Designing a minibinder against an MmcB family protein

An arginine stands on a strand of the target, an MmcB family DNA repair protein from Pseudomonadota, at a site it shares with polar loops and a positively charged stretch of helix. The binder is a helical miniprotein of 93 residues. All structures and effects on binding described here are computed, not measured.

Target sequence: MPSELHDELSTLGAAWLKRNGFTVVATDLTALGCRERADVIGFRSQCSAAIESKVSRADFLADRKKPHRAVGGIGLYRFYICPAGLIGADELPARWGLLYVDGKRVTEVARPRGNTWPGPKGNVAGWAEWQHETDQDAERNVLFSISRRLSLGQPITK

Starting binder: MTDEEWKEYVKGIDEEEIEEVLERGREFAKNPDAYSKEELEEILKDLYKINSKLAKILKNPPDDEELEEFLDKNVVRDDLASELIFLVLEKLK

Co-folded model of the target and the binder:
Amino acid sequence: MPSELHDELSTLGAAWLKRNGFTVVATDLTALGCRERADVIGFRSQCSAAIESKVSRADFLADRKKPHRAVGGIGLYRFYICPAGLIGADELPARWGLLYVDGKRVTEVARPRGNTWPGPKGNVAGWAEWQHETDQDAERNVLFSISRRLSLGQPITK
Amino acid sequence: MTDEEWKEYVKGIDEEEIEEVLERGREFAKNPDAYSKEELEEILKDLYKINSKLAKILKNPPDDEELEEFLDKNVVRDDLASELIFLVLEKLK
């Protein structure tokens, strides 16, 4: 139903990652041939970040019920992006950030302070509490798929 | 920051300063063992300063196609500045 809204949220999330220094950003990982799932994935030289677009409370609550992945998955940093007010900061799973969309404006509701975006070994104060444990093989597979598409001159975003 | 505040801020940005600091960071990265602790701390201070400036440039810029090349350039600078910060921090350990 709101596949257009979901796509719009993902596009705005991708733009937000780029403006936060993620020089490689991809959407629609299924179209890239990836098994790995995230609506948006971005990479900086030192880290990755994933964004999940949520268009309804049912969508969010279903996501919360998924088995907790203590180890694995993609995105060192992870964010939900949703229409303003759909998800409250007080109901976020541990270590997840939150972005609101109102029109085309993205508001940072919950995120790490600053602009350093360290990798998992970069102990910068205030950032470790936001880091997830990633599946390194999965992230390598995503990077290869992105690299292959770029090598063929094909788009990596919708 | 409003579009007008952003434009005012960007007019005050010394791009040569940003490039000079990034170049100093690159020179460090080529030969990290050649630098004293005092030199590393000075480079780190300057890298944090430009990192802050780059973050402000990239936060909520006007929606203007003419800015696309400028913003793309500064996204690359921002990522490089962070990488250099971490390399200096690693050396200071």
């Amino acid at each position: 139903m709101p596949s257009e809204l979901h796509d719009e949220l993902s596009t705005l999330g991708a733009a937000w990652l780029k403006r936060n220094g993620f020089t490689v950003v991809a959407t629609d990982l299924t179209a890239l041939g990836c098994r790995e799932r995230a609506d948006v994935i971005g990479f900086r030289s030192q880290c990755s970040a994933a964004i999940e677009s949520k268009v309804s409370r049912a969508d969010f609550l279903a996501d919360r019920k998924k088995p907790h992945r203590a180890v694995g998955g993609i995105g060192l940093y992870r964010f939900y992006i949703c229409p303003a007010g759909l998800i409250g900061a007080d109901e976020l799973p541990a270590r997840w950030g939150l972005l609101y969309v109102d029109g085309k404006r993205v508001t940072e509701v919950a995120r790490p302070r600053g602009n350093t975006w360290p990798g998992p070994k970069g102990n910068v104060a205030g950032w470790a509490e936001w880091q997830h444990e990633t599946d390194q093989d999965a992230e390598r597979n995503v990077l290869f798929s992105i690299s292959r598409r770029l090598s063929l001159g094909q788009p990596i975003t919708k | 920051m409003t579009d007008e505040e952003w434009k005012e801020y960007v007019k005050g940005i010394d791009e040569e300063e940003i490039e000079e600091v990034l170049e100093r960071g690159r020179e460090f990265a080529k030969n990290p063992d050649a630098y004293s602790k005092e030199e590393l701390e000075e480079i780190l201070k300057d890298l944090y300063k430009i990192n802050s400036k780059l973050a402000k440039i990239l936060k909520n810029p006007p929606d203007d196609e003419e800015l696309e090349e400028f913003l793309d350039k500064n996204v690359v600078r921002d990522d490089l500045a962070s990488e250099l910060i971490f390399l200096v921090l690693e050396k200071l350990k």

That arginine is Arg44, and the binder's fourth helix meets it with Asp78, Asp79 and Ser82. The third helix and the following loop reach target Arg19, Glu108, Asn115 and Thr116. Each design below is made from the best design so far, initially the starting binder.

Against the starting binder, the Asp79Leu variant loses heavily on predicted affinity. Binder Asp79 forms a salt bridge with target Arg44, hydrogen bonds to the side chain and backbone of Ser45, and rests against Thr23. Leucine is similar in size but can make none of those polar bonds, which may be why the variant cannot be placed reliably on the target.

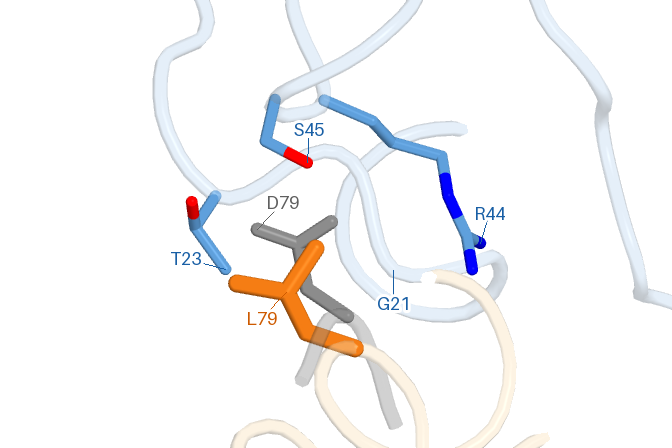
Asp79Leu beside target Thr23, Arg44 and Ser45, with the old side chain in gray, the new one in orange and target residues in blue. Throughout, dashed lines are the polar contacts of just the one model drawn; the discussion ignores those that don't recur across predictions.

For the Asn51Leu variant, we'd expect weaker binding than the starting binder's. Asn51, on the binder's third helix, lies against target Asn115. The variant has no dependable bound arrangement to inspect, but a hydrocarbon is plausibly a poorer neighbor for that polar loop than an amide.

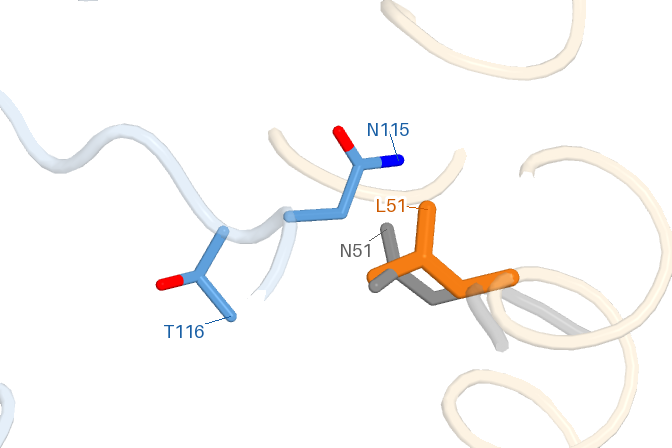
Asn51Leu beside target Asn115 and Thr116.

The computed verdict on Phe86Tyr is essentially unchanged binding. Phe86, on the binder's fourth helix, leans on target Gln46, and tyrosine keeps that contact while also reaching Gly122. The added hydroxyl seems to offer little, and phenylalanine stays.

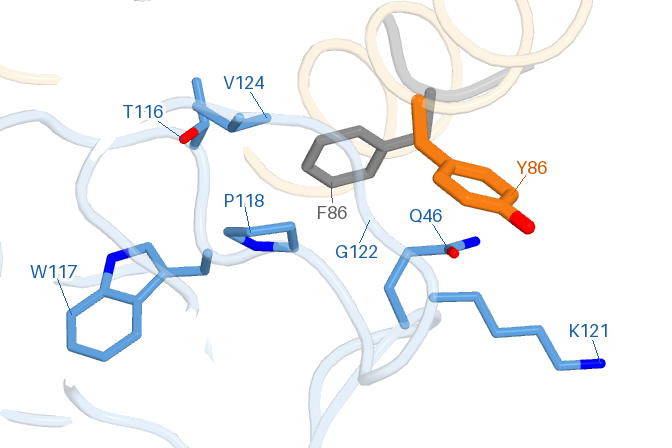
Phe86Tyr among target Gln46, Trp117, Pro118 and Gly122.

As for Ser82Asp, the binder ends up binding far worse in the prediction. Its Ser82 hydrogen bonds to target Arg44 and to the backbone of Asn115 and Thr116. Aspartate might look attractive beside an arginine, but no convincing complex emerges. It is larger than serine and its side chain cannot donate a hydrogen bond, and either difference could matter.

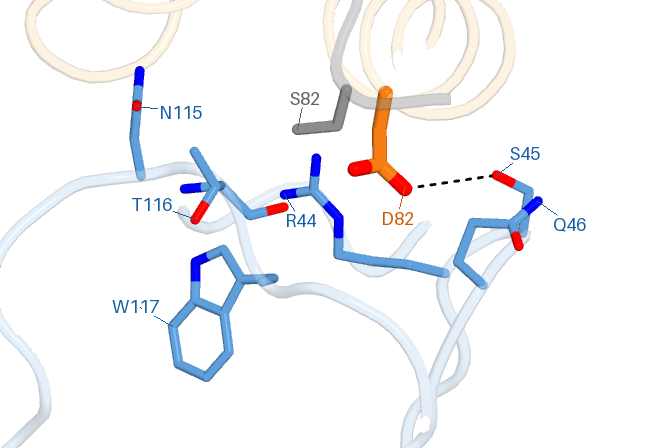
Ser82Asp with target Arg44, Asn115 and Thr116.

The paired Ser52Asp and Pro61Ala change greatly helps predicted binding. Binder position 52, on the third helix, has no lasting contact with the target before or after. In the binder's loop, Pro61 simply rests against target Arg19, whereas Ala61 and its neighbor Pro62 both hydrogen bond to it through their backbone. Removing the proline ring may let the loop turn toward the arginine, though neither swap is tested alone. Both are carried forward in the new best design so far.

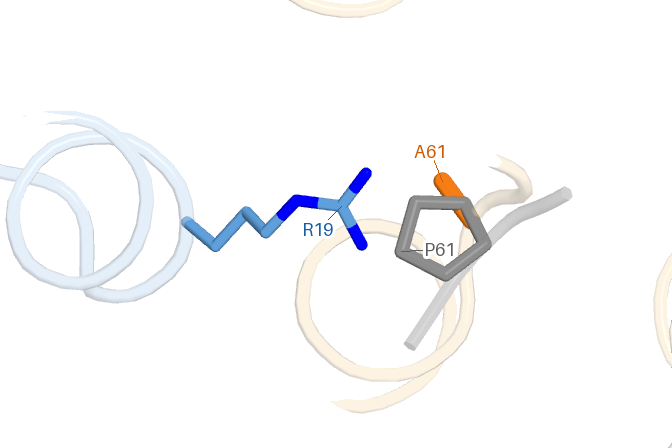
Pro61Ala beside target Arg19.

Against the best design so far, the Asp79Tyr variant loses by a wide margin on modelled affinity. No trustworthy placement is found for it. A bulky, neutral ring probably fits poorly where the short carboxylate joins target Arg44 and Ser45, and it cannot replace the salt bridge.

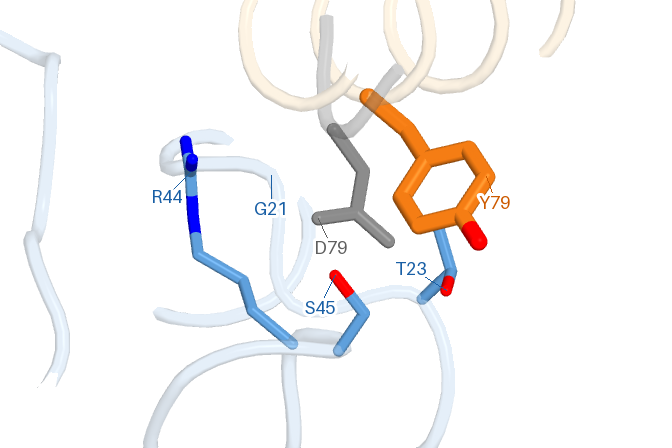
Asp79Tyr with target Gly21, Thr23, Arg44 and Ser45.

For the Asp79Glu variant, we'd expect much weaker binding than that of the best design so far. Glutamate keeps the charge and the hydrogen bonds to target Ser45, yet loses the salt bridge to Arg44 and the contact with Thr23. The backbone of binder Asp78 also stops bonding to Arg44. The extra methylene apparently carries the carboxylate out of position, so charge alone seems insufficient here.

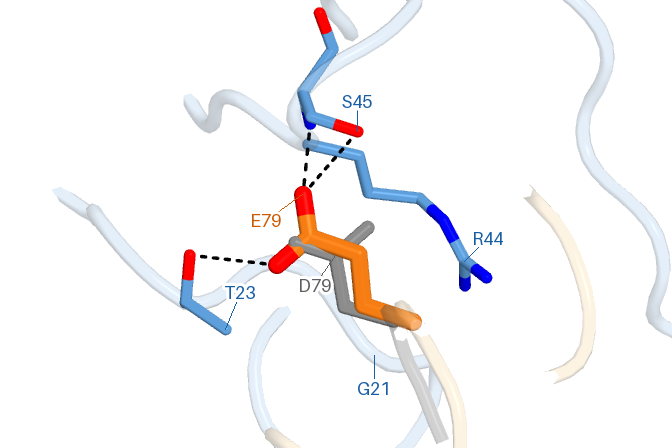
Asp79Glu with target Thr23, Arg44 and Ser45.

The verdict on Ala61Ile with Ser82Asp is sharply reduced predicted binding. Binder Ile61 only grazes target Arg19, and the loop's backbone bonds to that arginine disappear. Binder Asp82 trades serine's hydrogen bond to target Arg44 for a salt bridge, while binder Leu71 and Glu83 settle against target Lys18 and Ser45, respectively. These gains evidently do not compensate. The disturbed loop and the aspartate, which fares poorly alone, may both contribute.

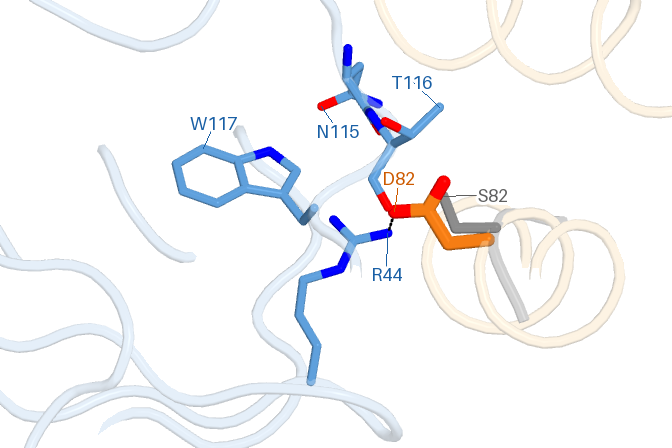
Ser82Asp with target Arg44, Asn115, Thr116 and Trp117.

As for Pro62Glu with Val75Glu, the binder is predicted to end up binding worse than the best design so far. In the binder's loop, Glu62 hardly reaches target Arg19 and lacks the backbone bond that proline makes. On the fourth helix, Val75 nestles against target Lys18, Gly21 and Thr23, while Glu75 gains a salt bridge to Lys18 but leaves the other two. Binder Asp79 also slips off Thr23, and binder Glu83 picks up a hydrogen bond to target Ser45. The new polar bonds seem not to repay the lost fit, though the cost cannot be assigned to either swap.

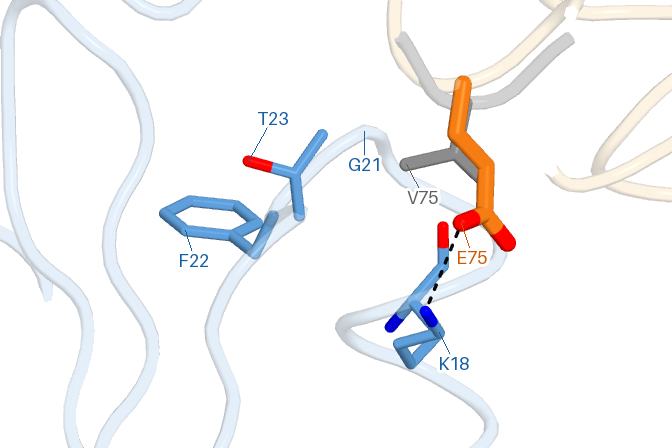
Val75Glu with target Lys18, Gly21, Phe22 and Thr23.

The Ser82Leu change hurts computed binding. Leucine still touches target Thr116 but gives up the hydrogen bond to Arg44, and the backbone of binder Asp78 loses its bond to that arginine too. Together with the aspartate results, this suggests a preference for a small side chain with a hydroxyl at position 82.

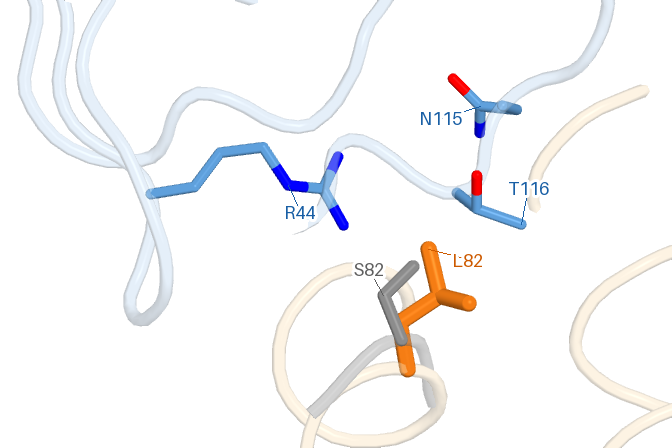
Ser82Leu with target Arg44, Asn115 and Thr116.

Against the best design so far, the variant carrying Asp79Glu and Glu83Asn loses on predicted affinity. Binder Glu79 again holds on to target Ser45 while missing Thr23 and the salt bridge to Arg44. One turn along the helix, binder Asn83 makes a hydrogen bond to Ser45, which Glu83 only brushes. Two backbone bonds are lost as well, from binder Pro62 to target Arg19 and from binder Asp78 to target Arg44. The drop is smaller than with Asp79Glu alone, so the asparagine may offset part of the damage.

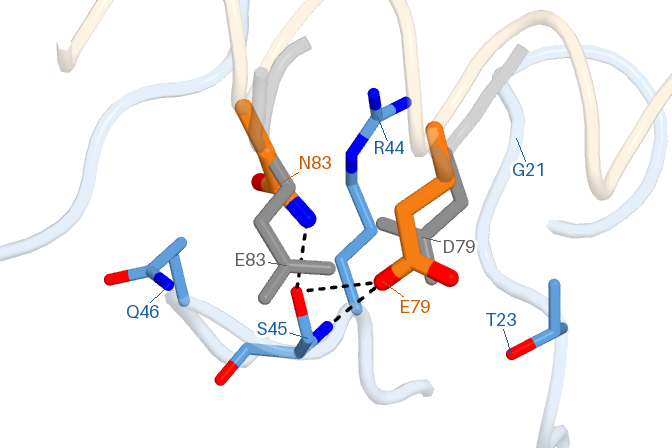
Asp79Glu and Glu83Asn with target Thr23, Arg44, Ser45 and Gln46.

For the Asp79His variant, we'd expect binding to be far weaker than that of the best design so far. No credible bound structure is available to show why. Histidine can make hydrogen bonds, but it is bulkier than aspartate and offers target Arg44 no negative charge. Leucine, tyrosine, glutamate and histidine all fall short, which suggests that this position needs both the charge and the short reach of aspartate.

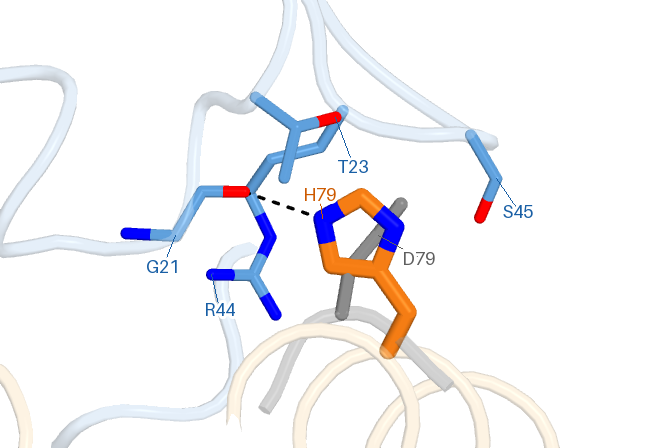
Asp79His with target Gly21, Thr23, Arg44 and Ser45.

The modelled verdict on Glu83Ala is improved binding. Binder Glu83 only skims target Ser45 and Gln46, whereas alanine sits against Gln46. A long, charged side chain with no firm partner may cost more to bring into the interface than it returns, and a methyl group avoids that cost while also suiting a helix. Ala83 joins Asp52 and Ala61 in the best design so far.

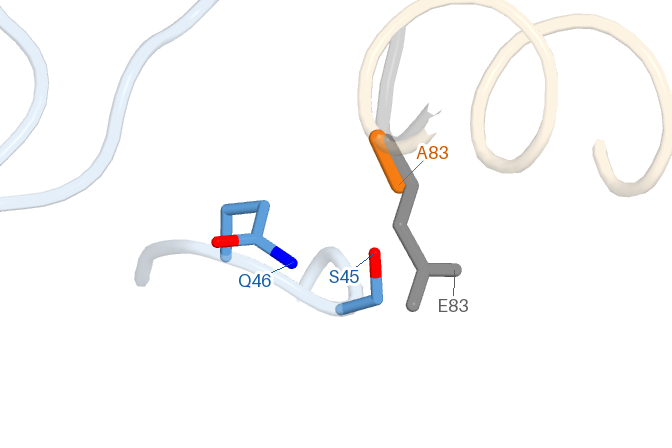
Glu83Ala beside target Ser45 and Gln46.

As for Pro62Ile with Leu89Phe, the binder ends up binding worse in the model. Binder Ile62 loses the backbone bond to target Arg19 and keeps only a glancing contact. Near the end of the fourth helix, Phe89 lies against target Val124, which leucine scarcely reaches. Both designs that replace Pro62 lose the same bond and fare worse, which hints that this proline holds the loop in a useful shape, but each also carries a second swap.

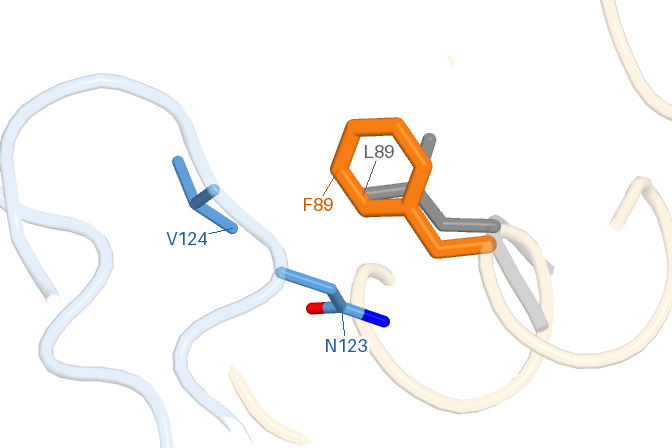
Leu89Phe beside target Asn123 and Val124.

The Lys59Asp change badly hurts predicted binding. Lys59, on the binder's third helix, forms a salt bridge with target Glu108, although it also lies near the positive charge of target Arg111. Reversing the charge could in principle suit the arginine, but the variant finds no reliable seat on the target. A likely reason is that aspartate turns the attraction to Glu108 into repulsion.

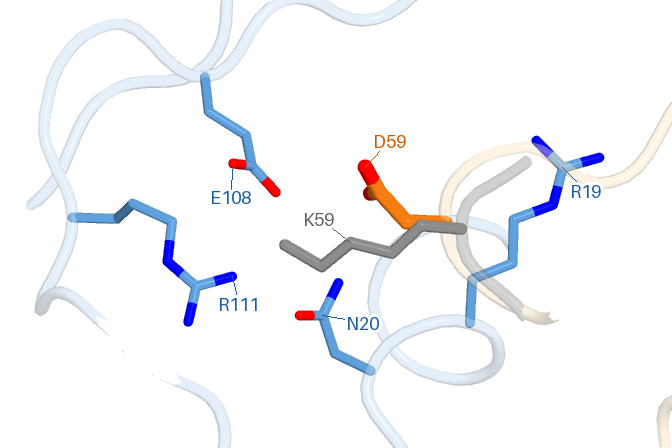
Lys59Asp with target Arg19, Asn20, Glu108 and Arg111.

Against the best design so far, the Leu71Ala variant loses on computed affinity. Neither side chain at this position on the binder's fourth helix stays in touch with the target, so direct contacts do not explain the result. The backbone bond from binder Pro62 to target Arg19 does disappear, and the leucine may help support that loop from within the binder.

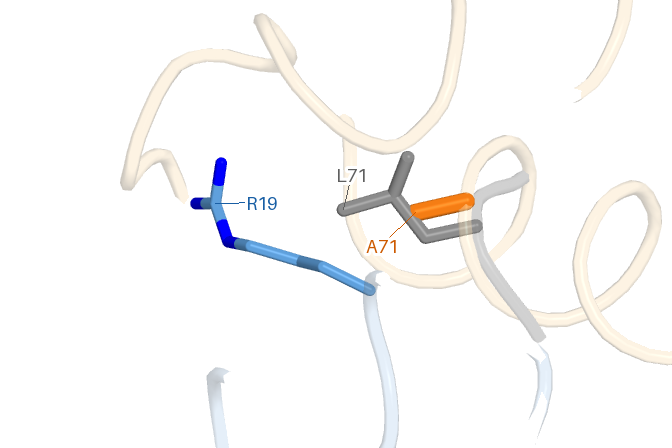
Leu71Ala with target Arg19.

For the Asp78Gln variant, we'd expect stronger binding than that of the best design so far. Binder Asp78 forms a salt bridge with target Arg44 and a hydrogen bond to Asn115. Glutamine instead hydrogen bonds to Arg44 and to the backbone of Asn115. On the binder's third helix, Asn51 now bonds to that residue's backbone too, and Asp52 to its side chain. With Asp79 already pairing with the arginine, a second negative charge may be worth less than an amide that can both donate and accept hydrogen bonds. Gln78 is kept.

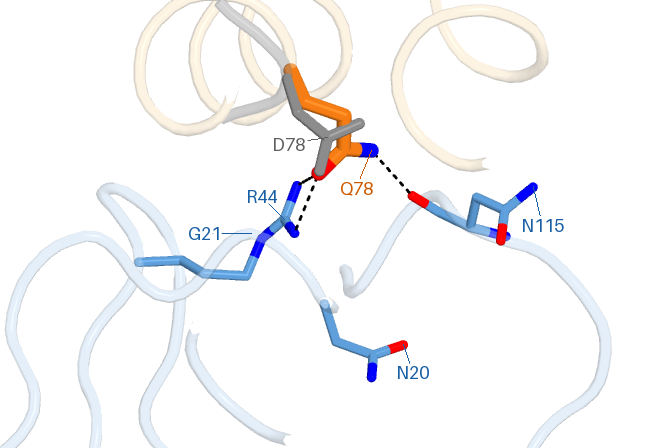
Asp78Gln with target Asn20, Gly21, Arg44 and Asn115.

The best design overall carries Ser52Asp, Pro61Ala, Asp78Gln and Glu83Ala. It is predicted to bind far better than the starting binder, and its interface is modelled with confidence.

Final binder: MTDEEWKEYVKGIDEEEIEEVLERGREFAKNPDAYSKEELEEILKDLYKINDKLAKILKNAPDDEELEEFLDKNVVRQDLASALIFLVLEKLK

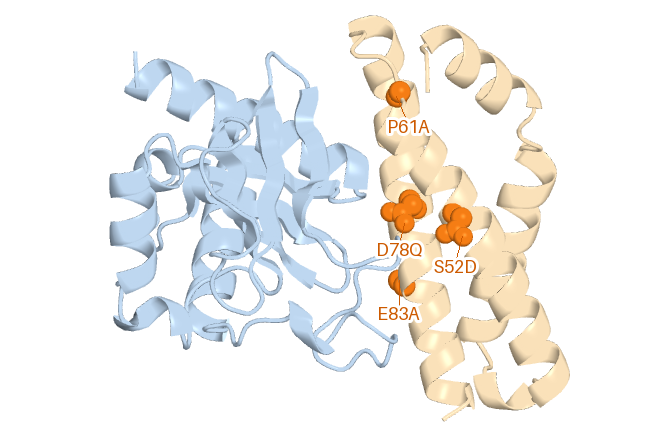
The final complex, with the target in pale blue, the binder in pale orange and the side chains that differ from the start as orange spheres.

The predictions favor a binder that surrounds target Arg44 with closely fitted polar groups: aspartate at position 79, which also bonds to target Ser45, serine at 82, and glutamine at 78, which links the arginine to target Asn115. Nonpolar side chains flank this center, with binder Val75 against target Lys18, Gly21 and Thr23, a small alanine at 83 beside target Gln46, and an aromatic ring at 86 against the target loop around Trp117. On the third helix, the favored design offers Asn51, Asp52 and Lys59, all of which end up hydrogen bonded to target Asn115. Target Arg19 appears best served by the backbone of the binder's loop, with alanine at 61, proline at 62 and perhaps support from Leu71.

The same predictions argue against changing the length or charge of binder Asp79, enlarging Ser82, putting leucine at 51, making position 59 acidic or trimming Leu71. They also give little reason to chase an extra salt bridge at the expense of existing hydrogen bonds and close fit.